Fitting a nanobody to a bacterial HIT family hydrolase

A loop tryptophan, with its broad indole ring, was the most distinctive residue at the binding site on this bacterial HIT family hydrolase. The binder was a nanobody of 116 residues. Every structure and change in binding described here was predicted by computation, and none was observed experimentally.

Target sequence: MTETHCVFCRIVAGEIPSTRVIEDARTLCFMDINPATPGHCLVIPKIHRENIYTMAEDECLDVMRTTKRVVDAIASTLKPEGLNLLQANGLHAWQTVFHFHIHVIPRYVNDPIKLPWIPRHGDAEEVRRNGERIRSFFG

Starting nanobody: EVQLVESGGGLVQAGGSLRLFCAASGFTLSFYLTAWLRQAPGKRREWVALIALDGEIRYADSVKDRFTISRDNAKNTVSLQMNSLKPEDTAIYFCARFGLLGGELWGQGTQVTVSS

Co-folded model of the target and the binder:
């Protein structure tokens, strides 16, 4: 079996139907067909980029601009009590479609969403060391 | 209850073939990315094959053209056909599924031993 097409690329091209919300020359927002909550949608670049590491900075800015517009529209229309933006990069961050996408997930009192992590007390020295390591990349 | 159970591991001669199976219960596999990973003694666990949520199939370079992943939605199973096996394929093989809000779930693993 030959695997040659990204589902999101096919949605962009109009080959697969979608409920489109807004788009510009470089980005598209469309509704998730398996929504976590009412109003769950996706914002993507039209160009195929697997994850944040393959995105150009201006492509990230374009996607975030569209995301902000969508968030404001959701706040004015569906009026959720909260909202999550989620974006995953790589298998072990639970990315399940290999075309960069931001989940826009409206939140409501008593919705069924459970976030999958438990905060832990940090070791102050480890936190400091990791911060220095990251900072050193910038010089 | 929600679980993944691997089967089909065993001892096989180099150059031989083996088929692994993974059965899911308590959830629908096709709502998740499903993958096979392996861990050899003293090595880090490594990804070997996956089916993405949109059906895209990927293989690690070390197994490309020798292994084939497939999913049977009616049986709620995923399998891994392993051909042209080499001693370096010896490992515990794990079935796993991943979902952004569903987290990850792992099977117990099945041992594959390839003798020269």
């Amino acid at each position: 079996m030959t695997e040659t097409h990204c589902v999101f690329c096919r949605i962009v091209a109009g080959e697969i139907p979608s409920t489109r919300v807004i788009e510009d020359a470089r980005t598209l927002c469309f509704m998730d067909i398996n929504p976590a909550t009412p109003g769950h949608c996706l914002v993507i670049p039209k160009i195929h980029r697997e994850n944040i590491y393959t995105m150009a900075e201006d492509e990230c800015l374009d996607v975030m601009r569209t995301t902000k517009r969508v968030v404001d529209a959701i706040a004015s229309t569906l009026k959720p009590e909260g909202l999550n933006l989620l974006q995953a990069n790589g298998l072990h961050a639970w990315q399940t479609v290999f075309h960069f996408h931001i989940h826009v997930i409206p939140r409501y009192v008593n919705d069924p969403i459970k976030l999958p992590w438990i905060p832990r007390h940090g070791d102050a020295e480890e936190v400091r060391r990791n911060g220095e390591r990251i900072r050193s990349f910038f010089g | 209850e929600v679980q993944l159970v691997e089967s089909g591991g065993g001892l096989v001669q180099a150059g031989g073939s083996l088929r692994l199976f993974c059965a899911a219960s308590g959830f629908t596999l096709s709502f998740y990315l499903t993958a096979w990973l392996r861990q050899a003694p003293g090595k880090r666990r490594e990804w070997v094959a996956l089916i993405a949520l949109d059906g895209e199939i990927r293989y690690a370079d070390s197994v490309k053209d020798r292994f084939t992943i497939s999913r049977d939605n009616a049986k709620n199973t995923v399998s891994l056909q392993m051909n042209s096996l080499k001693p370096e394929d010896t490992a515990i093989y794990f079935c796993a599924r991943f979902g952004l809000l569903g987290g990850e779930l792992w099977g117990q693993g099945t041992q594959v031993t390839v003798s020269s």

Residues were numbered sequentially along each chain, without an antibody scheme. The tryptophan, target Trp94, shared its loop with Leu91, Thr96, Val97 and Phe98. At the start, the binder met this loop through Leu33 in CDR1, framework Trp47, and Leu50, Ala52, Leu53 and Arg58 in CDR2. From CDR3, Glu104 and the binder's own Phe98 lay against Trp94, while Leu100 reached the target's strands. Each variant was made from the best design so far, called the template, and compared with it.

The first variant combined D54W, L101M and G103I and ranked far lower than the starting design. Binder Asp54 in CDR2 had rested against target Val7 and hydrogen bonded to its backbone, while Leu101 and Gly103 in CDR3 had only grazed the target. No reliable bound arrangement emerged for the variant. Added bulk at 54 or 103 may have been hard to accommodate, but the replacements could not be judged separately.

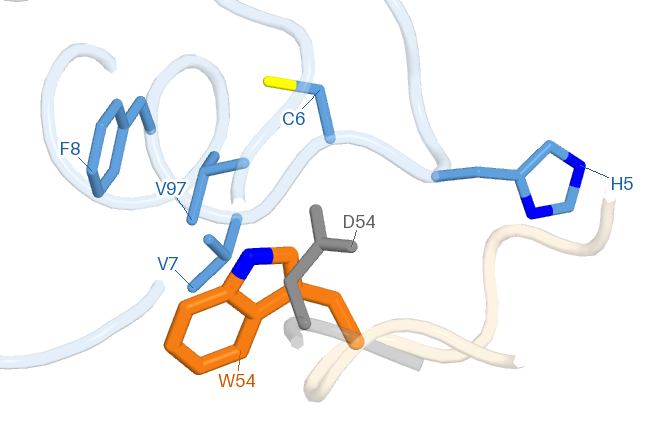
D54W near target His5, Val7 and Val97, with the old side chain in gray, the new one in orange and target residues in blue. The close-ups each come from a single predicted structure, whose polar contacts are dashed; the description keeps to bonds found in a majority of the models.

L100E, in CDR3, ranked higher and became the template. The leucine had packed against Leu86 and His103 in the target's strands. The glutamate lay instead against target Ala88, Gln95 and Thr96, and formed hydrogen bonds with His101, His103 and both the side chain and backbone of Thr96. Elsewhere, binder Glu104 lost its hydrogen bond to target Trp94. Taking a carboxylate out of water is costly unless donors surround it, and this part of the target apparently offered donors that leucine could not use.

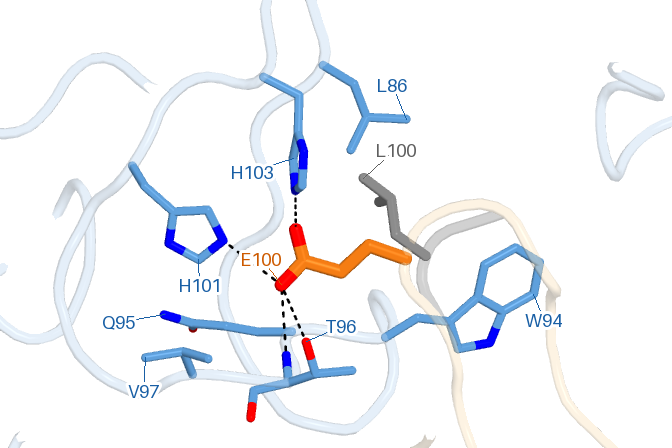
L100E among target Leu86, Gln95, Thr96, His101 and His103.

Together, F98M, G103D and E104V ranked far lower. All three CDR3 positions had bordered target Trp94. Binder Phe98 had contacted both Leu91 and Trp94, whereas methionine kept only Leu91. Asp103 found no stable partner, and Val104 still leaned on the tryptophan. Losing an aromatic neighbor for the indole may have mattered, as may losing a flexible glycine.

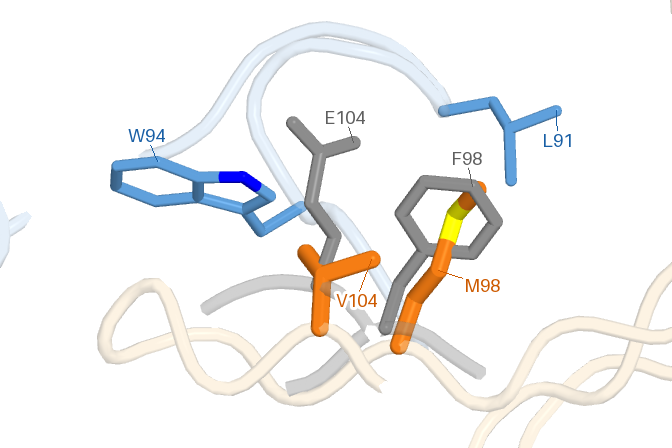
F98M and E104V beside target Leu91 and Trp94.

The pair R58A and G99Y also ranked far lower. Binder Arg58 in CDR2 had formed a salt bridge with target Glu50 and lain against target Phe98, roles for which alanine lacks the charge and the reach. In CDR3, tyrosine put a large ring where Gly99 had just brushed target Trp94 and Thr96. The variant could not be placed on the target with confidence, and either replacement could have been responsible.

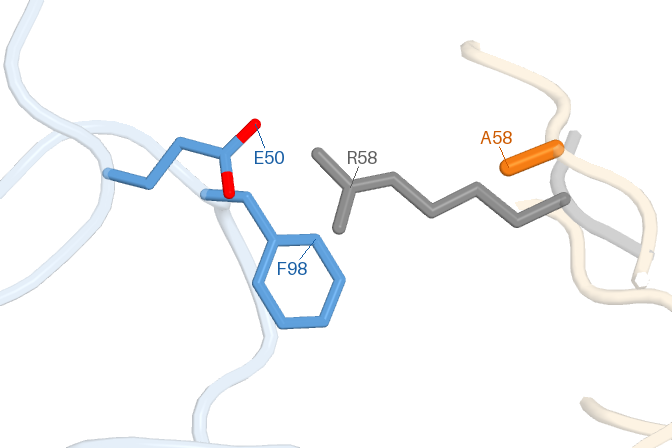
R58A with target Glu50 and Phe98.

On its own, F98R ranked lower than the template. The binder's new arginine stayed against target Trp94 but gave up Leu91, and binder Glu100 lost its hydrogen bond to the side chain of target Thr96. A guanidinium group can lie against an indole, but it probably suited the nonpolar leucine less well than the phenyl ring had.

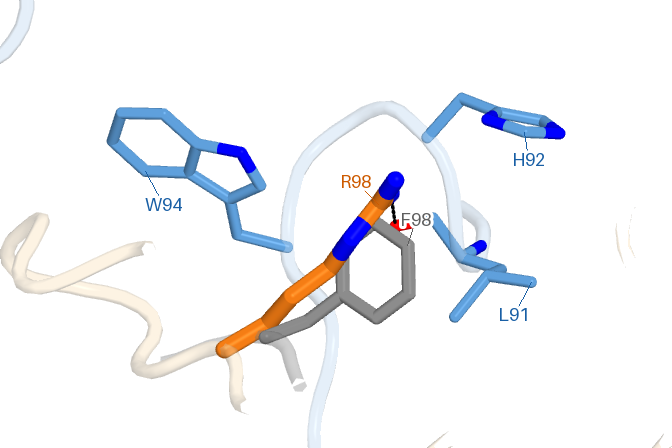
F98R next to target Leu91, His92 and Trp94.

A variant carrying D54G and G99S ranked higher, and both replacements were carried forward. Binder Gly54 gave up the aspartate's hydrogen bond to target Val7 and kept only a faint contact there. Ser99, like the glycine before it, hardly reached target Trp94 and Thr96, but binder Glu104 regained its hydrogen bond to Trp94. The direct contacts did not explain the improvement, which may have come from a small adjustment of the loops.

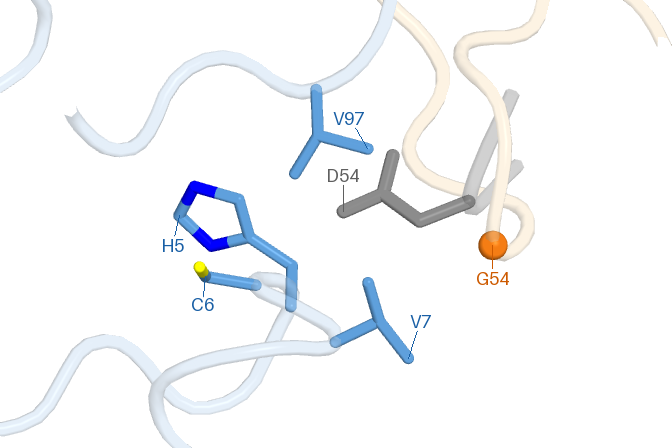
D54G near target His5, Cys6, Val7 and Val97.

With F31L in CDR1, the ranking was essentially unchanged, and the template was kept. Phenylalanine and leucine each made only glancing contact with target Asn34, which suggested that the ring had contributed little at this edge of the interface.

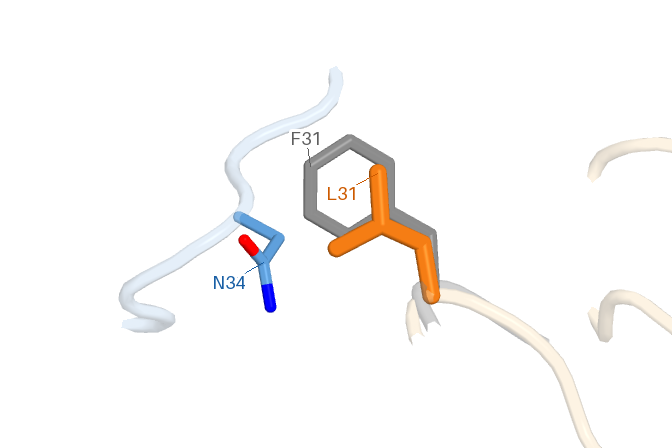
F31L beside target Asn34.

G103I, tried alone, ranked lower. Binder Gly103 had skimmed target Trp94, and isoleucine made no lasting contact with the target. Glycine allows backbone angles that a branched side chain resists, so the cost may have lain in the shape of CDR3. This replacement could thus have accounted for part of the first variant's decline.

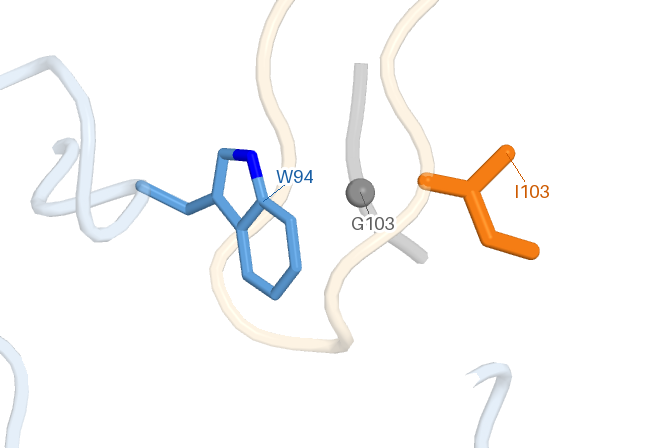
G103I with target Trp94.

Combining L33E, L53W and E104L gave a variant that ranked far lower. Binder Leu33 had nestled among target Leu91, Thr96 and Phe98. Leu53 had packed against target Thr96 and Val97, its backbone hydrogen bonded to that of Thr96, and Glu104 had bonded to Trp94. No dependable model of the new complex was obtained. A charge in the largely nonpolar setting of 33 and a bulky ring at 53 were both plausible causes, though neither was tested alone.

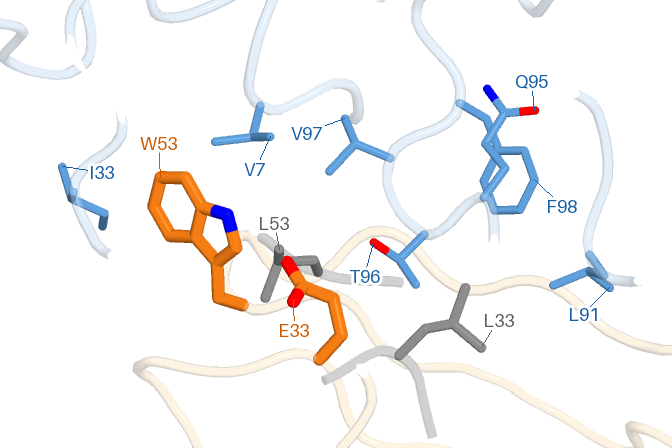
L53W and L33E among target Leu91, Thr96, Val97 and Phe98.

E104V ranked about level with the template and was not adopted. Valine could not keep the glutamate's hydrogen bond to target Trp94, but it still packed against the ring, and binder Leu50 gained a contact with target Leu91. The hydrogen bond therefore seemed dispensable, or at least easily offset by packing.

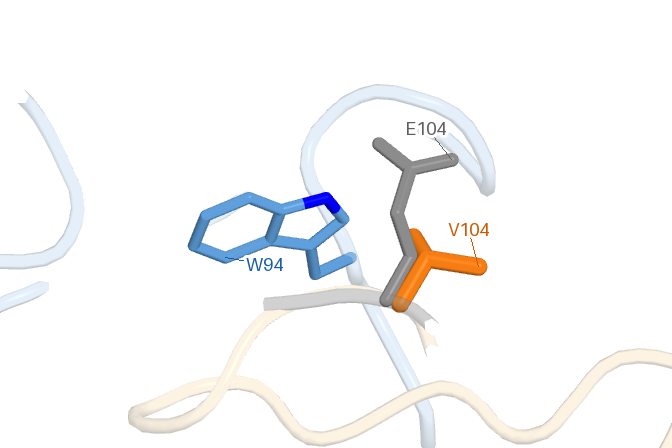
E104V against target Trp94.

F98Y likewise made no appreciable difference to the ranking, so the binder kept its phenylalanine. Tyrosine contacted target Leu91 and Trp94 just as phenylalanine had. Methionine and arginine had each kept only one of those partners, so the likely requirement was an aromatic ring spanning both, with an added hydroxyl tolerated.

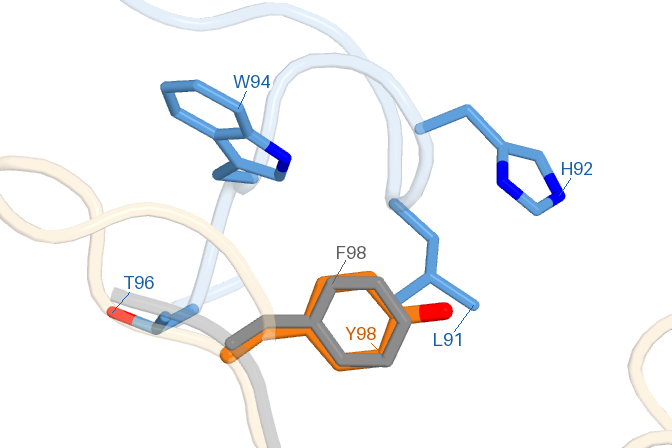
F98Y near target Leu91, His92, Trp94 and Thr96.

The variant with E100P and G103L ranked lower. Binder Pro100 still touched target Thr96 and His103, but all the glutamate's hydrogen bonds were gone. Leu103 had no consistent partner, and binder Leu101 lost the contact it had by then made with target Ile105. The missing polar network probably hurt, although replacing Gly103 had already proved costly by itself.

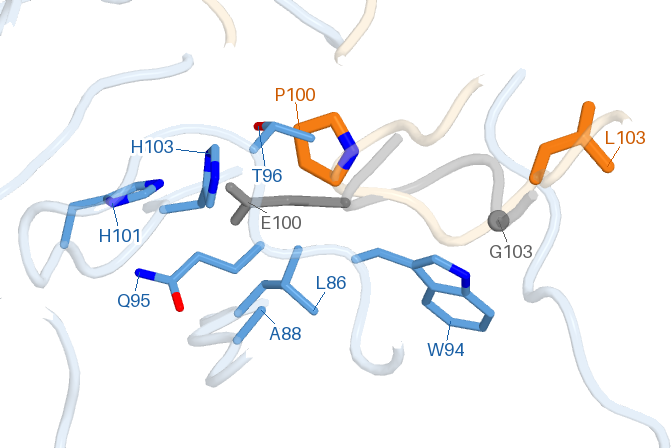
E100P and G103L with target Trp94, Thr96, His101 and His103.

Three CDR2 replacements, L50V, A52Q and E56Y, together ranked lower. Binder Val50 and Gln52 both stayed against target Phe98, and the glutamine added a hydrogen bond to its backbone. Where binder Glu56 had touched only target His5, tyrosine also reached Cys6, Val7 and Arg10, hydrogen bonding to the arginine. These richer contacts did not account for the result. New contacts can carry costs in strain or lost hydration that outweigh their benefit.

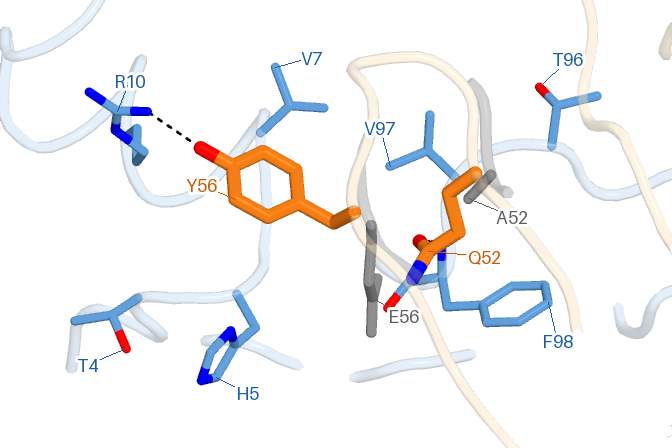
E56Y and A52Q near target His5, Val7, Arg10 and Phe98.

F31L, L101I and G102A, made together, ranked higher and gave the new template. Binder Leu31 now packed against target Asn34, Ile101 kept the leucine's contact with target Ile105, and Ala102 came lightly against target Pro116, where glycine had had no regular partner. Binder Glu56 lost its contact with target His5. Since F31L alone had been neutral, the gain probably involved the CDR3 replacements, perhaps through a stiffer loop, but neither could be credited individually.

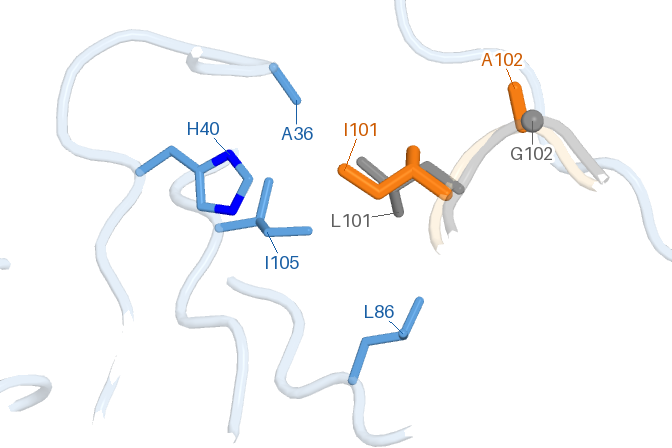
L101I and G102A with target Ala36, His40, Leu86 and Ile105.

The single replacement A52Y ranked far lower. Tyrosine contacted target Phe98, as alanine had, but binder Leu33 and Leu50 both lost their hold on that ring. The small alanine had apparently left room for several side chains to gather around it, and tyrosine crowded them out. The earlier variant containing Gln52 was consistent with this preference for a small residue.

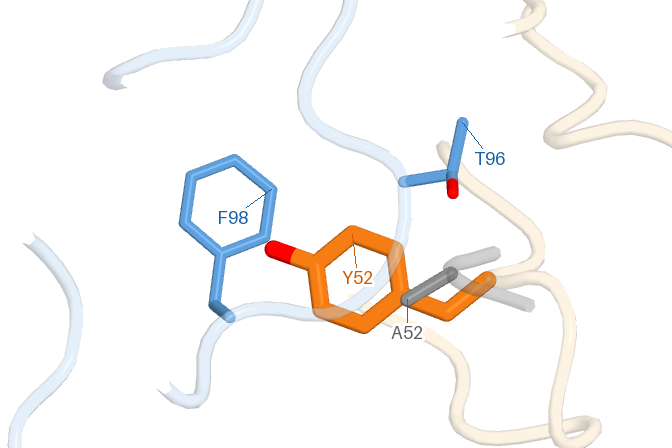
A52Y beside target Thr96 and Phe98.

L31S with E100L ranked lower than the template. Serine at binder position 31 kept only marginal contact with target Asn34. Leucine at 100 returned to target Leu86 and His103, giving up the hydrogen bonds to Thr96, His101 and His103, while binder Glu56 regained target His5. The result agreed with the earlier advantage of glutamate over leucine, although the serine may have shared in the loss.

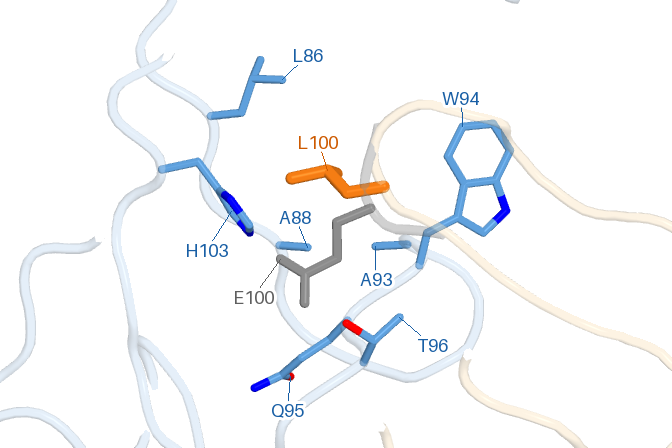
E100L among target Leu86, Ala88, Gln95, Thr96 and His103.

The best design overall carried F31L, D54G, G99S, L100E, L101I and G102A. It ranked far higher than the starting nanobody, and its interface was predicted with confidence.

Final sequence: EVQLVESGGGLVQAGGSLRLFCAASGFTLSLYLTAWLRQAPGKRREWVALIALGGEIRYADSVKDRFTISRDNAKNTVSLQMNSLKPEDTAIYFCARFSEIAGELWGQGTQVTVSS

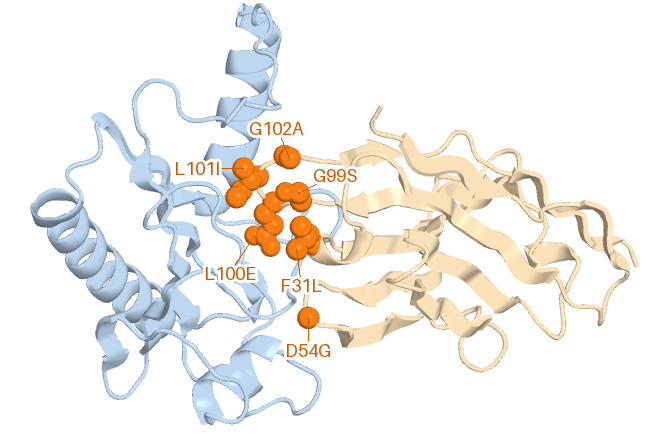
The final complex, with the target in pale blue, the binder in pale orange and side chains that differ from the start as orange spheres.

Overall, the predictions favored a polar anchor alongside close nonpolar packing. The anchor was glutamate at binder position 100, hydrogen bonded to target Thr96, His101 and His103. An aromatic ring at binder 98, phenylalanine or tyrosine, spanned target Leu91 and Trp94. Around target Phe98, a small residue at binder 52 left space for Leu33 and Leu50. The best design also kept Trp47 against target Leu91, Leu53 paired with the backbone of Thr96, Arg58 bridged to Glu50 and an aliphatic residue at 101 against Ile105, though their separate contributions were not isolated.

The predictions were tolerant of phenylalanine or leucine at binder 31 and of glutamate or valine at 104, and they did not require the hydrogen bond from Asp54. They disfavored a large ring at 52, arginine at 98, a nonpolar residue at 100 and a bulky side chain in place of Gly103. On the weaker evidence of combined replacements, they also argued against a charge at 33, tryptophan at 53 or 54, tyrosine at 99 and the removal of Arg58.